User: Which surface does this antibody Fv cover on its target, a DUF5655 domain-containing protein from Methanomassiliicoccales?

Target: MITAKDLFAGDELAGRTFRALMDKVRSIYPDTDFEVVRELVVFSTIDRPFLWVWAPARGNTTYGDCPLVISFGLCYKVPPCRYTRIVQSSDDRWIYHIGIPGPDGICDTLLTMISKAYEDKSEDCD

Starting design: VH: QVQLQQSGAELMKPGASVKISCKSTGYKYNDFLFEWIKQRPGHGLEWIGEILPGDGKTNYNEKFKGKATFTADTSSNTAYMQLSSLTFEDSAVYYCARSERPPPPLKLDYWGQGTSVTVSS VL: DIVMTQSPSSLSASLGGRVTITCKASQDIKGYLGWYQHRPGKGPRLLIHYGSTLQPGIPSRFSGGGSGRDYSFNISNLEPEDIATYYCLQLYGLNTFGGGTKLEIK

In silico complex, binder last:
């Protein structure tokens, strides 16, 4: 079993960014738990996942030098911003992959999107 | 359109090695996995393993360790599987598939057409 | 390794009918499961991912459900093109397929 600390070992910026993200998510959603699955950190509420955190491959062409990427599902499609990849997962559901440039890169707009992912059932769009 | 194109059929002798290729066209993206799957005649699908081309990281089904070796060329978005020390049990159709690495969802959304490997004396 | 026990191994049904296929995992796989169709002469195709999410362009007569260790897959309004072998695949641990279900339409 790999822990989140082990997953980001050797990348101090990734570790600090993850800590900042975890602190913000848990301060808003205290019932949140997380585990490492297939080199992903998966945030869940009562065993319902809503947020995935991972390190992009070196040499990636999407996320620049961002130490982390977060992924979550929404029933809406919005215009992408920098370091964003949007993938349609079903006829009415989109997965957002968003690069986080550092601990200070977790803005209010991003937290609003995370909160919608937390509140919406990730697999059941109406 | 994403498409996975596999190399052609191979007729091989026992004890030889073979290398199968899987080229993704229509989009290049270093953050997805190539998956390898075996199907012997009359049998179901069996997962061999996977490679992440950007990092070269691999995961193998324990059954295939020492049998299969994965490599990838990120500049051409082509994954390779080498099968060594071929036996009759290696006669199968071999598929590659793309796995969306960043969840959700983990899924094998695009598949190659298959590569037939026949091992006979 | 996570073992996937898929049932039944084969089944036969009438056009317009409904079938159910199940997969039981040897441990909780947290919904990391997909359903794949393998028609004769074609490569496999993804139908459903993450337990129940229908892939874009797949007809809604295909459905999936379940949680934990127990997952199901349903086809309603069976059509001739549904003749295929169906597989579950878990992706929570290192990937493993179910044994497959061969569907025939009588």
């Amino acid at each position: 079993m790999i822990t989140a600390k082990d997953l980001f070992a050797g990348d101090e910026l990734a570790g600090r960014t993850f800590r900042a993200l975890m602190d913000k998510v848990r301060s808003i959603y205290p019932d949140t738990d997380f585990e490492v699955v297939r080199e992903l950190v998966v945030f869940s509420t009562i065993d319902r996942p809503f947020l995935w955190v991972w390190a992009p491959a070196r040499g990636n062409t999407t996320y620049g030098d961002c130490p982390l990427v977060i992924s979550f599902g929404l029933c809406y499609k919005v215009p992408p911003c920098r370091y964003t990849r949007i993938v349609q997962s079903s006829d009415d559901r989109w997965i957002y992959h968003i690069g986080i440039p550092g601990p200070d890169g977790i803005c209010d707009t991003l937290l609003t999107m995370i909160s919608k992912a937390y509140e919406d059932k990730s697999e059941d769009c109406d | 359109q994403v498409q996975l194109q596999q190399s052609g059929a191979e007729l091989m002798k026992p004890g030889a090695s073979v290398k199968i290729s899987c080229k993704s066209t229509g989009y290049k993206y270093n953050d997805f996995l190539f998956e390898w799957i075996k199907q012997r005649p009359g049998h179901g699908l069996e997962w061999i393993g996977e490679i992440l081309p950007g990092d070269g990281k691999t995961n193998y089904n324990e059954k295939f360790k020492g049998k299969a070796t994965f490599t990838a060329d990120t500049s051409s978005n082509t994954a390779y599987m080498q099968l060594s020390s071929l036996t009759f049990e290696d006669s199968a159709v071999y598929y590659c598939a793309r796995s969306e690495r960043p969840p959700p969802p983990l899924k094998l959304d695009y598949w190659g057409q298959g590569t037939s490997v026949t091992v006979s004396s | 390794d996570i073992v996937m026990t898929q049932s039944p191994s084969s089944l036969s049904a009438s056009l317009g009918g409904r079938v159910t296929i199940t997969c039981k995992a040897s441990q909780d796989i947290k919904g990391y499961l997909g359903w794949y169709q393998h028609r004769p002469g074609k490569g496999p195709r993804l139908l459903i991912h993450y337990g129940s999410t229908l892939q874009p362009g797949i007809p809604s007569r295909f459905s999936g459900g379940g949680s934990g260790r127990d997952y199901s897959f349903n086809i309603s309004n069976l059509e001739p093109e549904d003749i295929a072998t169906y597989y579950c695949l878990q992706l929570y641990g290192l990937n493993t397929f179910g044994g497959g279900t061969k569907l025939e339409i009588k």

Reply: It covers the target's strands around Trp52, Trp54, Arg85 and His97, plus the loop bearing Arg38 and Glu39. Numbering is sequential along each chain, not an antibody scheme. All structures and outcomes here are computed, not measured.

User: Heavy-chain Pro102 rests against target Trp54 and His97, light-chain Tyr50 against Pro49 and Glu123. Is p.Pro102Glu/p.Tyr50Glu likely to hurt binding?

Reply: Yes, severely, the prediction suggests, and no reliable placement emerges. Both substitutions trade packing rings for negative charges, one probably near target Glu123.

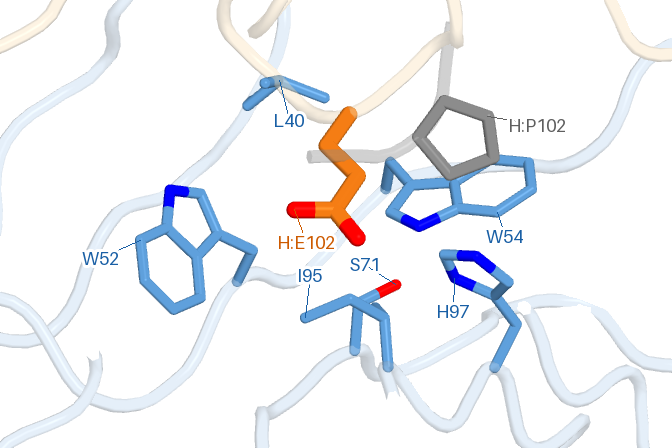
Heavy-chain p.Pro102Glu overlaid on the earlier pose near target Trp54 and His97, with the old side chain gray, the new orange and target residues blue. Only one of the repeated predictions is pictured each time, with dashes for its possible hydrogen bonds; the text counts only contacts that most of the models share.

User: Consider heavy-chain p.Leu106Tyr/light-chain p.Gly93Phe. The leucine lies against target Arg38, which the glycine's backbone hydrogen-bonds. Does binding rise, fall or hold?

Reply: It is predicted to hold. Tyrosine keeps the packing, while phenylalanine loses the bond. Light-chain Tyr32 now meets target Val37, perhaps compensating.

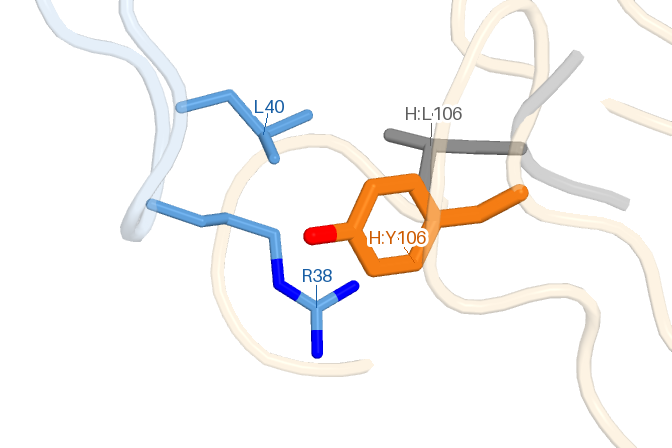
Heavy-chain p.Leu106Tyr beside target Arg38 and Leu40.

User: Verdict on light-chain p.Tyr50Arg/p.Gly93Ala, at those contacts with target Pro49, Glu123 and Arg38?

Reply: Detrimental, as modelled. Arginine forms a salt bridge with target Glu123 but leaves Pro49, and alanine only grazes Val37. The binder shifts, breaking hydrogen bonds to target Gly59 and Trp52, which may outweigh the bridge.

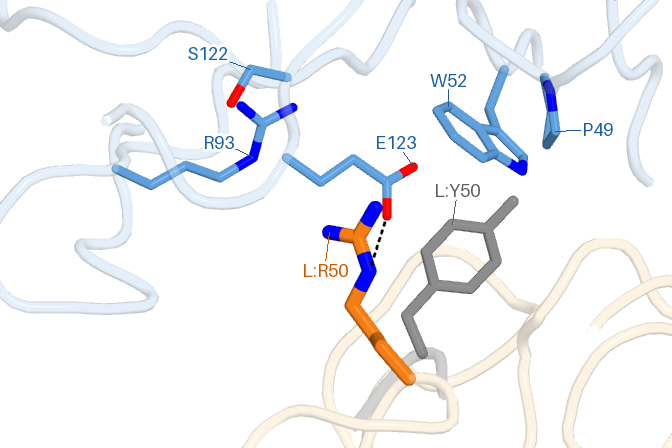
Light-chain p.Tyr50Arg near target Pro49 and Glu123.

User: Heavy-chain Gly54 brushes target Ala57 and Arg58; light-chain Gly31 has no stable partner. With p.Gly54Ala/p.Gly31Lys, stronger or weaker?

Reply: Stronger by prediction, making this the working design. Alanine sits against target Gly59, its methyl plausibly filling a small gap, and light-chain Tyr32 gains Val37. Lysine finds no lasting contact, though its contribution cannot be separated.

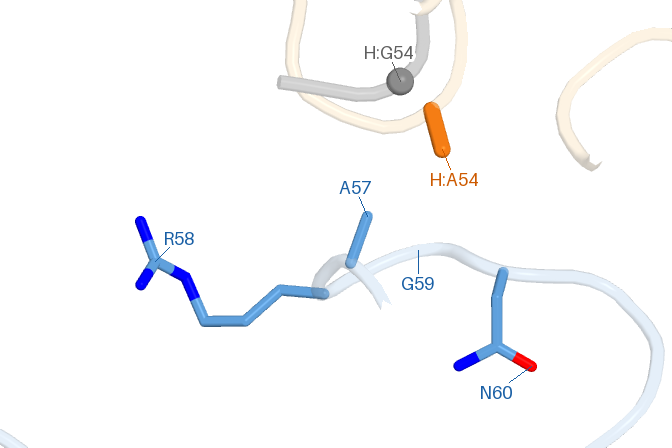
Heavy-chain p.Gly54Ala beside target Ala57, Arg58 and Gly59.

User: Heavy-chain Phe32 contacts target Arg85, and Pro102 now contacts Leu40 and Trp54. Would binding be better or worse after p.Phe32Val/p.Pro102Asp?

Reply: Neither, it should be similar, so the working design stays. Valine loses contact, but aspartate pairs with target Arg85 and touches His97, possibly offsetting that. An acid at heavy-chain 102 can apparently be tolerated.

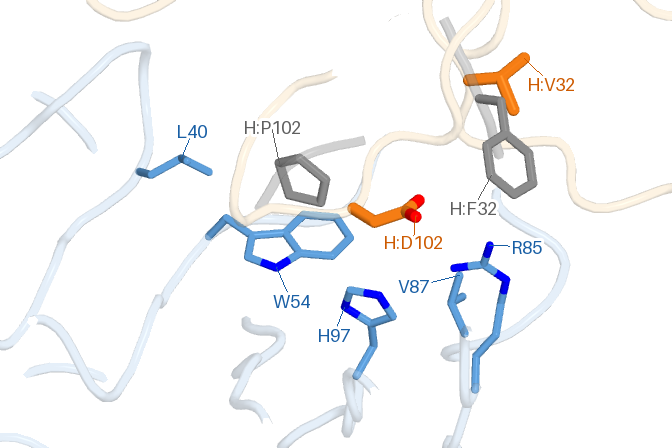
Heavy-chain p.Phe32Val/p.Pro102Asp near target Trp54, Arg85 and His97.

User: Heavy-chain Leu52 skims target Ala57, and Asp55 leans on it. Is p.Leu52Val/p.Asp55Asn likely to hurt?

Reply: Yes, it likely does. Neither replacement keeps a contact, and heavy-chain Arg101 loses its hydrogen bond to target Ala55. Even conservative substitutions seem able to loosen the hold on this loop.

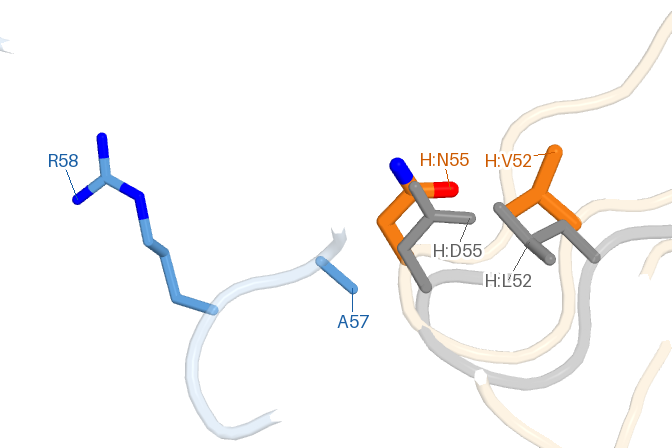
Heavy-chain p.Leu52Val/p.Asp55Asn by target Ala57 and Arg58.

User: Consider heavy-chain p.Lys28Thr/p.Pro103Ser. The lysine grazes target Thr61 and Thr62; the proline nestles against Trp52, Trp54 and Ser71. What happens to binding?

Reply: It is predicted to rise, and both substitutions join the working design. Threonine remains peripheral. Serine keeps target Trp54 and hydrogen-bonds to Arg85, while heavy-chain Pro104 reaches His97. A small polar residue may suit this partly aromatic, partly charged patch.

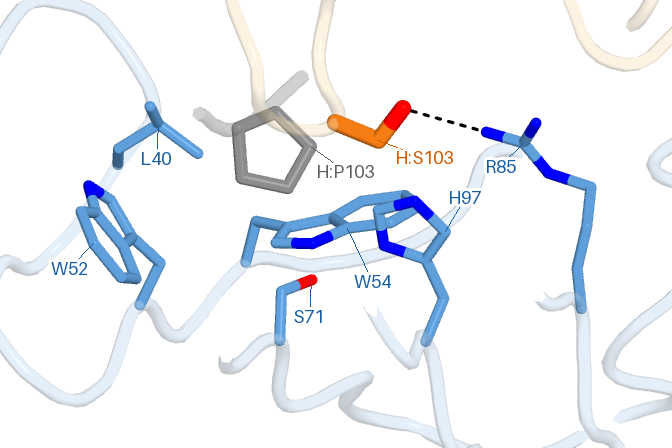
Heavy-chain p.Pro103Ser among target Trp52, Trp54 and Arg85.

User: Heavy-chain Asn59 just reaches target Arg38, and light-chain Tyr92 covers Val37. Verdict on p.Asn59Phe/p.Tyr92Trp?

Reply: Strongly detrimental, by prediction. Phenylalanine meets target Glu39, and tryptophan spans Glu35 and Val37, but heavy-chain Ser103 loses Trp54 and Arg85. The added bulk may unseat CDR-H3.

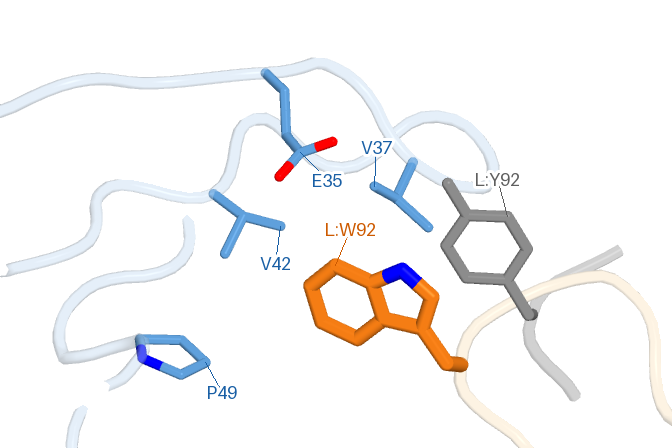
Light-chain p.Tyr92Trp near target Glu35 and Val37.

User: Heavy-chain Asp31 touches target Asn60 and hydrogen-bonds to Thr61 and Thr62; light-chain Pro56 lies along Gln88, Ser89 and Ser90. With p.Asp31Leu/p.Pro56Thr, stronger or weaker?

Reply: Much weaker, as computed. The binder adopts another pose, with leucine on target Arg85 and threonine bonded to Asp124. Leucine's side chain cannot hydrogen-bond, so an anchor is probably lost.

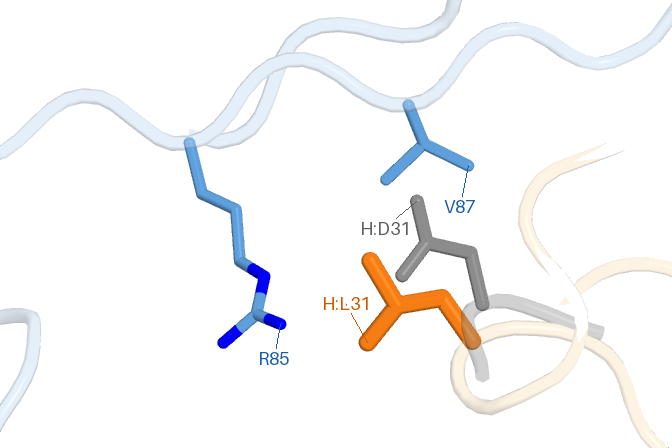
Heavy-chain p.Asp31Leu near target Arg85 and Val87, with the earlier binder overlaid on the new pose.

User: Heavy-chain Leu52 skims target Ala57, while Ser103 holds Trp54 and Arg85. Better or worse after p.Leu52Tyr/p.Ser103Pro?

Reply: Far worse, the model suggests. Tyrosine adds no real contact, and proline only brushes target His97. Losing serine's packing and hydrogen bond plausibly contributes.

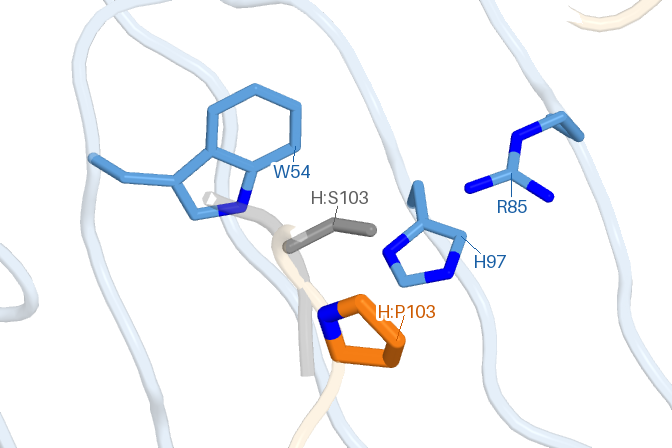
Heavy-chain p.Ser103Pro near target Trp54, Arg85 and His97.

User: Heavy-chain Lys57 forms a salt bridge with target Glu39, and light-chain Tyr92 covers Val37. Is p.Lys57His/p.Tyr92His likely to hurt?

Reply: Yes, a large loss is predicted. Light-chain His92 keeps target Val37, but heavy-chain His57, shorter and mostly uncharged, loses Glu39. Contacts with target Arg85 and His97 also disappear, suggesting wider loosening.

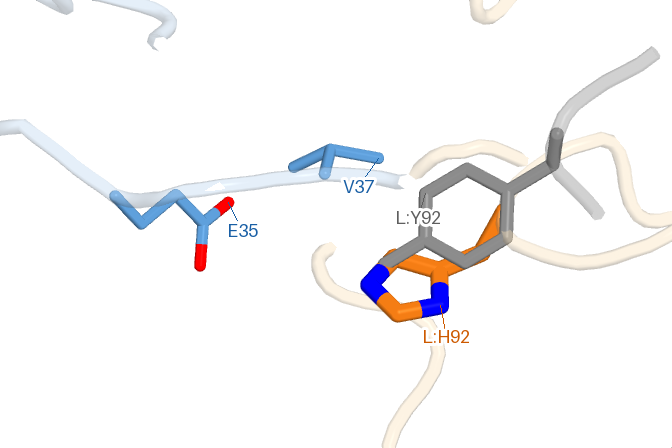
Light-chain p.Tyr92His beside target Glu35 and Val37.

User: Consider heavy-chain p.Lys57Tyr/light-chain p.Tyr32Glu. The lysine pairs with target Glu39; the tyrosine touches Val37 and hydrogen-bonds to Trp52. Does binding rise, fall or hold?

Reply: It falls steeply in the prediction. The new tyrosine contacts target Glu39 without the charge attraction, and glutamate hardly reaches Trp52. A carboxylate probably suits that hydrophobic spot poorly.

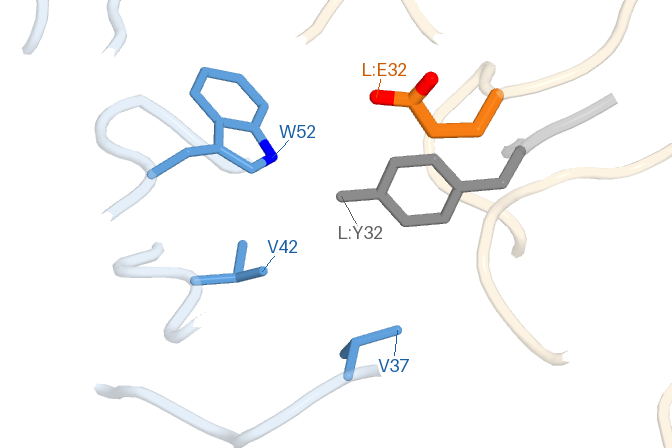
Light-chain p.Tyr32Glu near target Val37 and Trp52.

User: Heavy-chain Pro104 fits against target Trp52, Ser71 and His97, its backbone hydrogen-bonding to His97. Light-chain Tyr50 now grazes Pro49 and Glu123. Verdict on p.Pro104Leu/p.Tyr50Ile?

Reply: Detrimental, as computed. Leucine keeps only target Trp52, isoleucine brushes Glu123, and heavy-chain Ser103 loses its bond to Arg85. Proline's ring may help shape the loop for this surface.

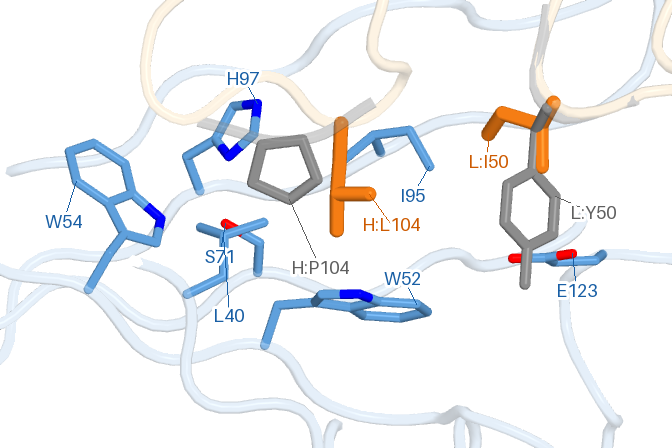
Heavy-chain p.Pro104Leu/light-chain p.Tyr50Ile with target Trp52, His97 and Glu123.

User: Heavy-chain Pro102 rests on target Trp54, and Leu106 on Leu40. With p.Pro102Gly/p.Leu106Arg, stronger or weaker?

Reply: Stronger by prediction, so this becomes the working design. Arginine forms a salt bridge with target Glu39, despite nearby positive Arg38. Glycine makes only glancing contacts, perhaps leaving room for heavy-chain Asp31, which now reaches target Trp54 and Pro56. Heavy-chain Tyr29 also hydrogen-bonds to target Tyr63.

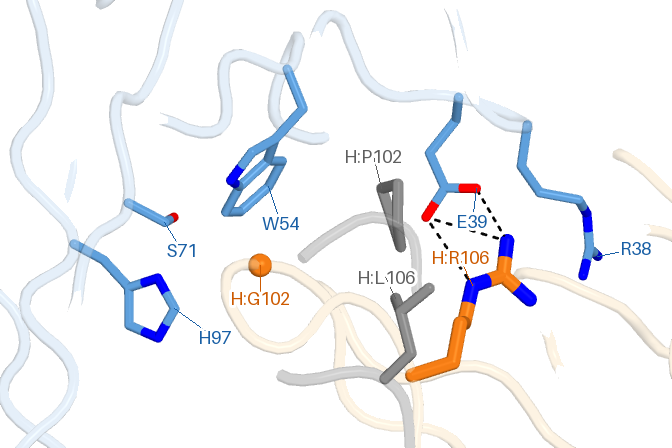
Heavy-chain p.Pro102Gly/p.Leu106Arg near target Arg38, Glu39 and Trp54, with the earlier binder overlaid on the new pose.

User: Heavy-chain Phe32 now grazes target Arg85, and Arg101 lies against Glu39. Better or worse after p.Phe32Leu/p.Arg101Pro?

Reply: Worse, the model suggests. Leucine has no stable partner, proline skims target Glu39 and Trp54, and heavy-chain Asp31 loses Trp54, Pro56 and Ala57. Proline removes a positive charge near Glu39 and may bend the loop unfavorably.

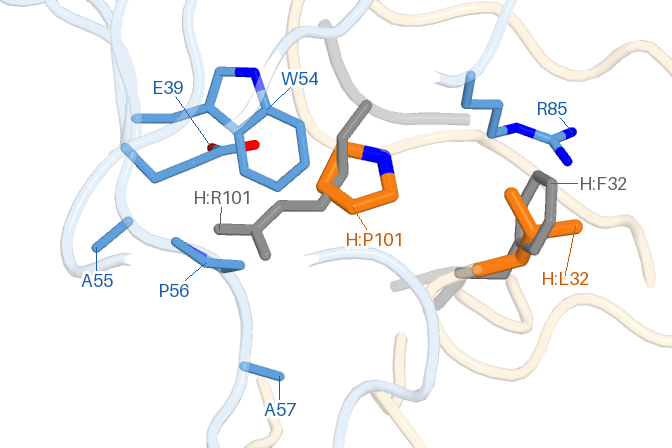
Heavy-chain p.Phe32Leu/p.Arg101Pro near target Glu39, Trp54 and Arg85.

User: Heavy-chain Ser103 now only brushes target His97, while Arg106 pairs with Glu39 near Arg38. Is p.Ser103Pro/p.Arg106Leu likely to hurt?

Reply: Yes, it likely does. Proline gains packing against target His97, but leucine gives up the salt bridge and hardly reaches Leu40. The lost charge pair probably matters, though both positions change together.

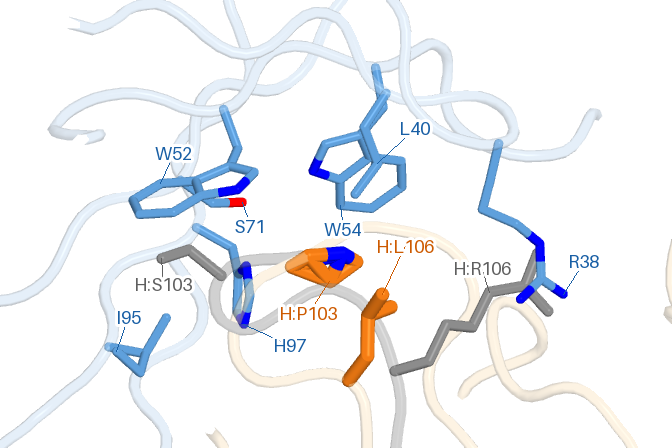
Heavy-chain p.Ser103Pro/p.Arg106Leu near target Arg38, Leu40 and His97.

User: Which design is best overall?

Reply: The one carrying heavy-chain p.Lys28Thr/p.Gly54Ala/p.Pro102Gly/p.Pro103Ser/p.Leu106Arg and light-chain p.Gly31Lys. It is predicted to bind far better than the start, with a confidently modelled interface.

Final design: VH: QVQLQQSGAELMKPGASVKISCKSTGYTYNDFLFEWIKQRPGHGLEWIGEILPADGKTNYNEKFKGKATFTADTSSNTAYMQLSSLTFEDSAVYYCARSERGSPPRKLDYWGQGTSVTVSS VL: DIVMTQSPSSLSASLGGRVTITCKASQDIKKYLGWYQHRPGKGPRLLIHYGSTLQPGIPSRFSGGGSGRDYSFNISNLEPEDIATYYCLQLYGLNTFGGGTKLEIK

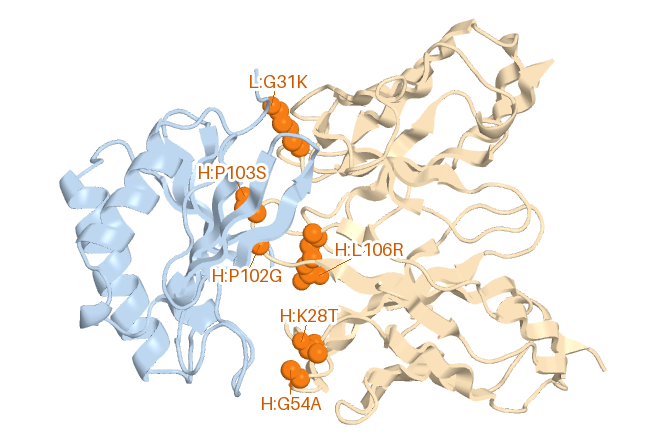
The final complex, target pale blue and binder pale orange, with side chains that differ from the start as orange spheres.

User: What does this target want from a binder?

Reply: The predictions favor complementary charges around its Arg38 and Glu39. Heavy-chain Glu50 and hydrogen bonds from light-chain Gly93 and Asn95 hold the former, while heavy-chain Arg101 and Arg106 meet the latter. Light-chain Lys30 and Lys31 pair with target Glu35 and Glu123.

They also favor rings on the packing surfaces: light-chain Tyr32 and Tyr92 on target Val37, light-chain His49 and Pro56 at Ser89, heavy-chain Pro104 on Ile95, and heavy-chain Tyr29 on Tyr63 and Arg85. Small residues at heavy-chain 54, 102 and 103 fare well, with Asp31 packing on target Trp54 and hydrogen-bonding to the Ala57 backbone.

They disfavor removing positive charge at heavy-chain 57, 101 or 106, restoring proline at heavy-chain 103, and replacing heavy-chain Asp31, Leu52 or Pro104 or light-chain Tyr32, Tyr50 or Tyr92. Every substitution comes paired with another, so these individual preferences remain inferences.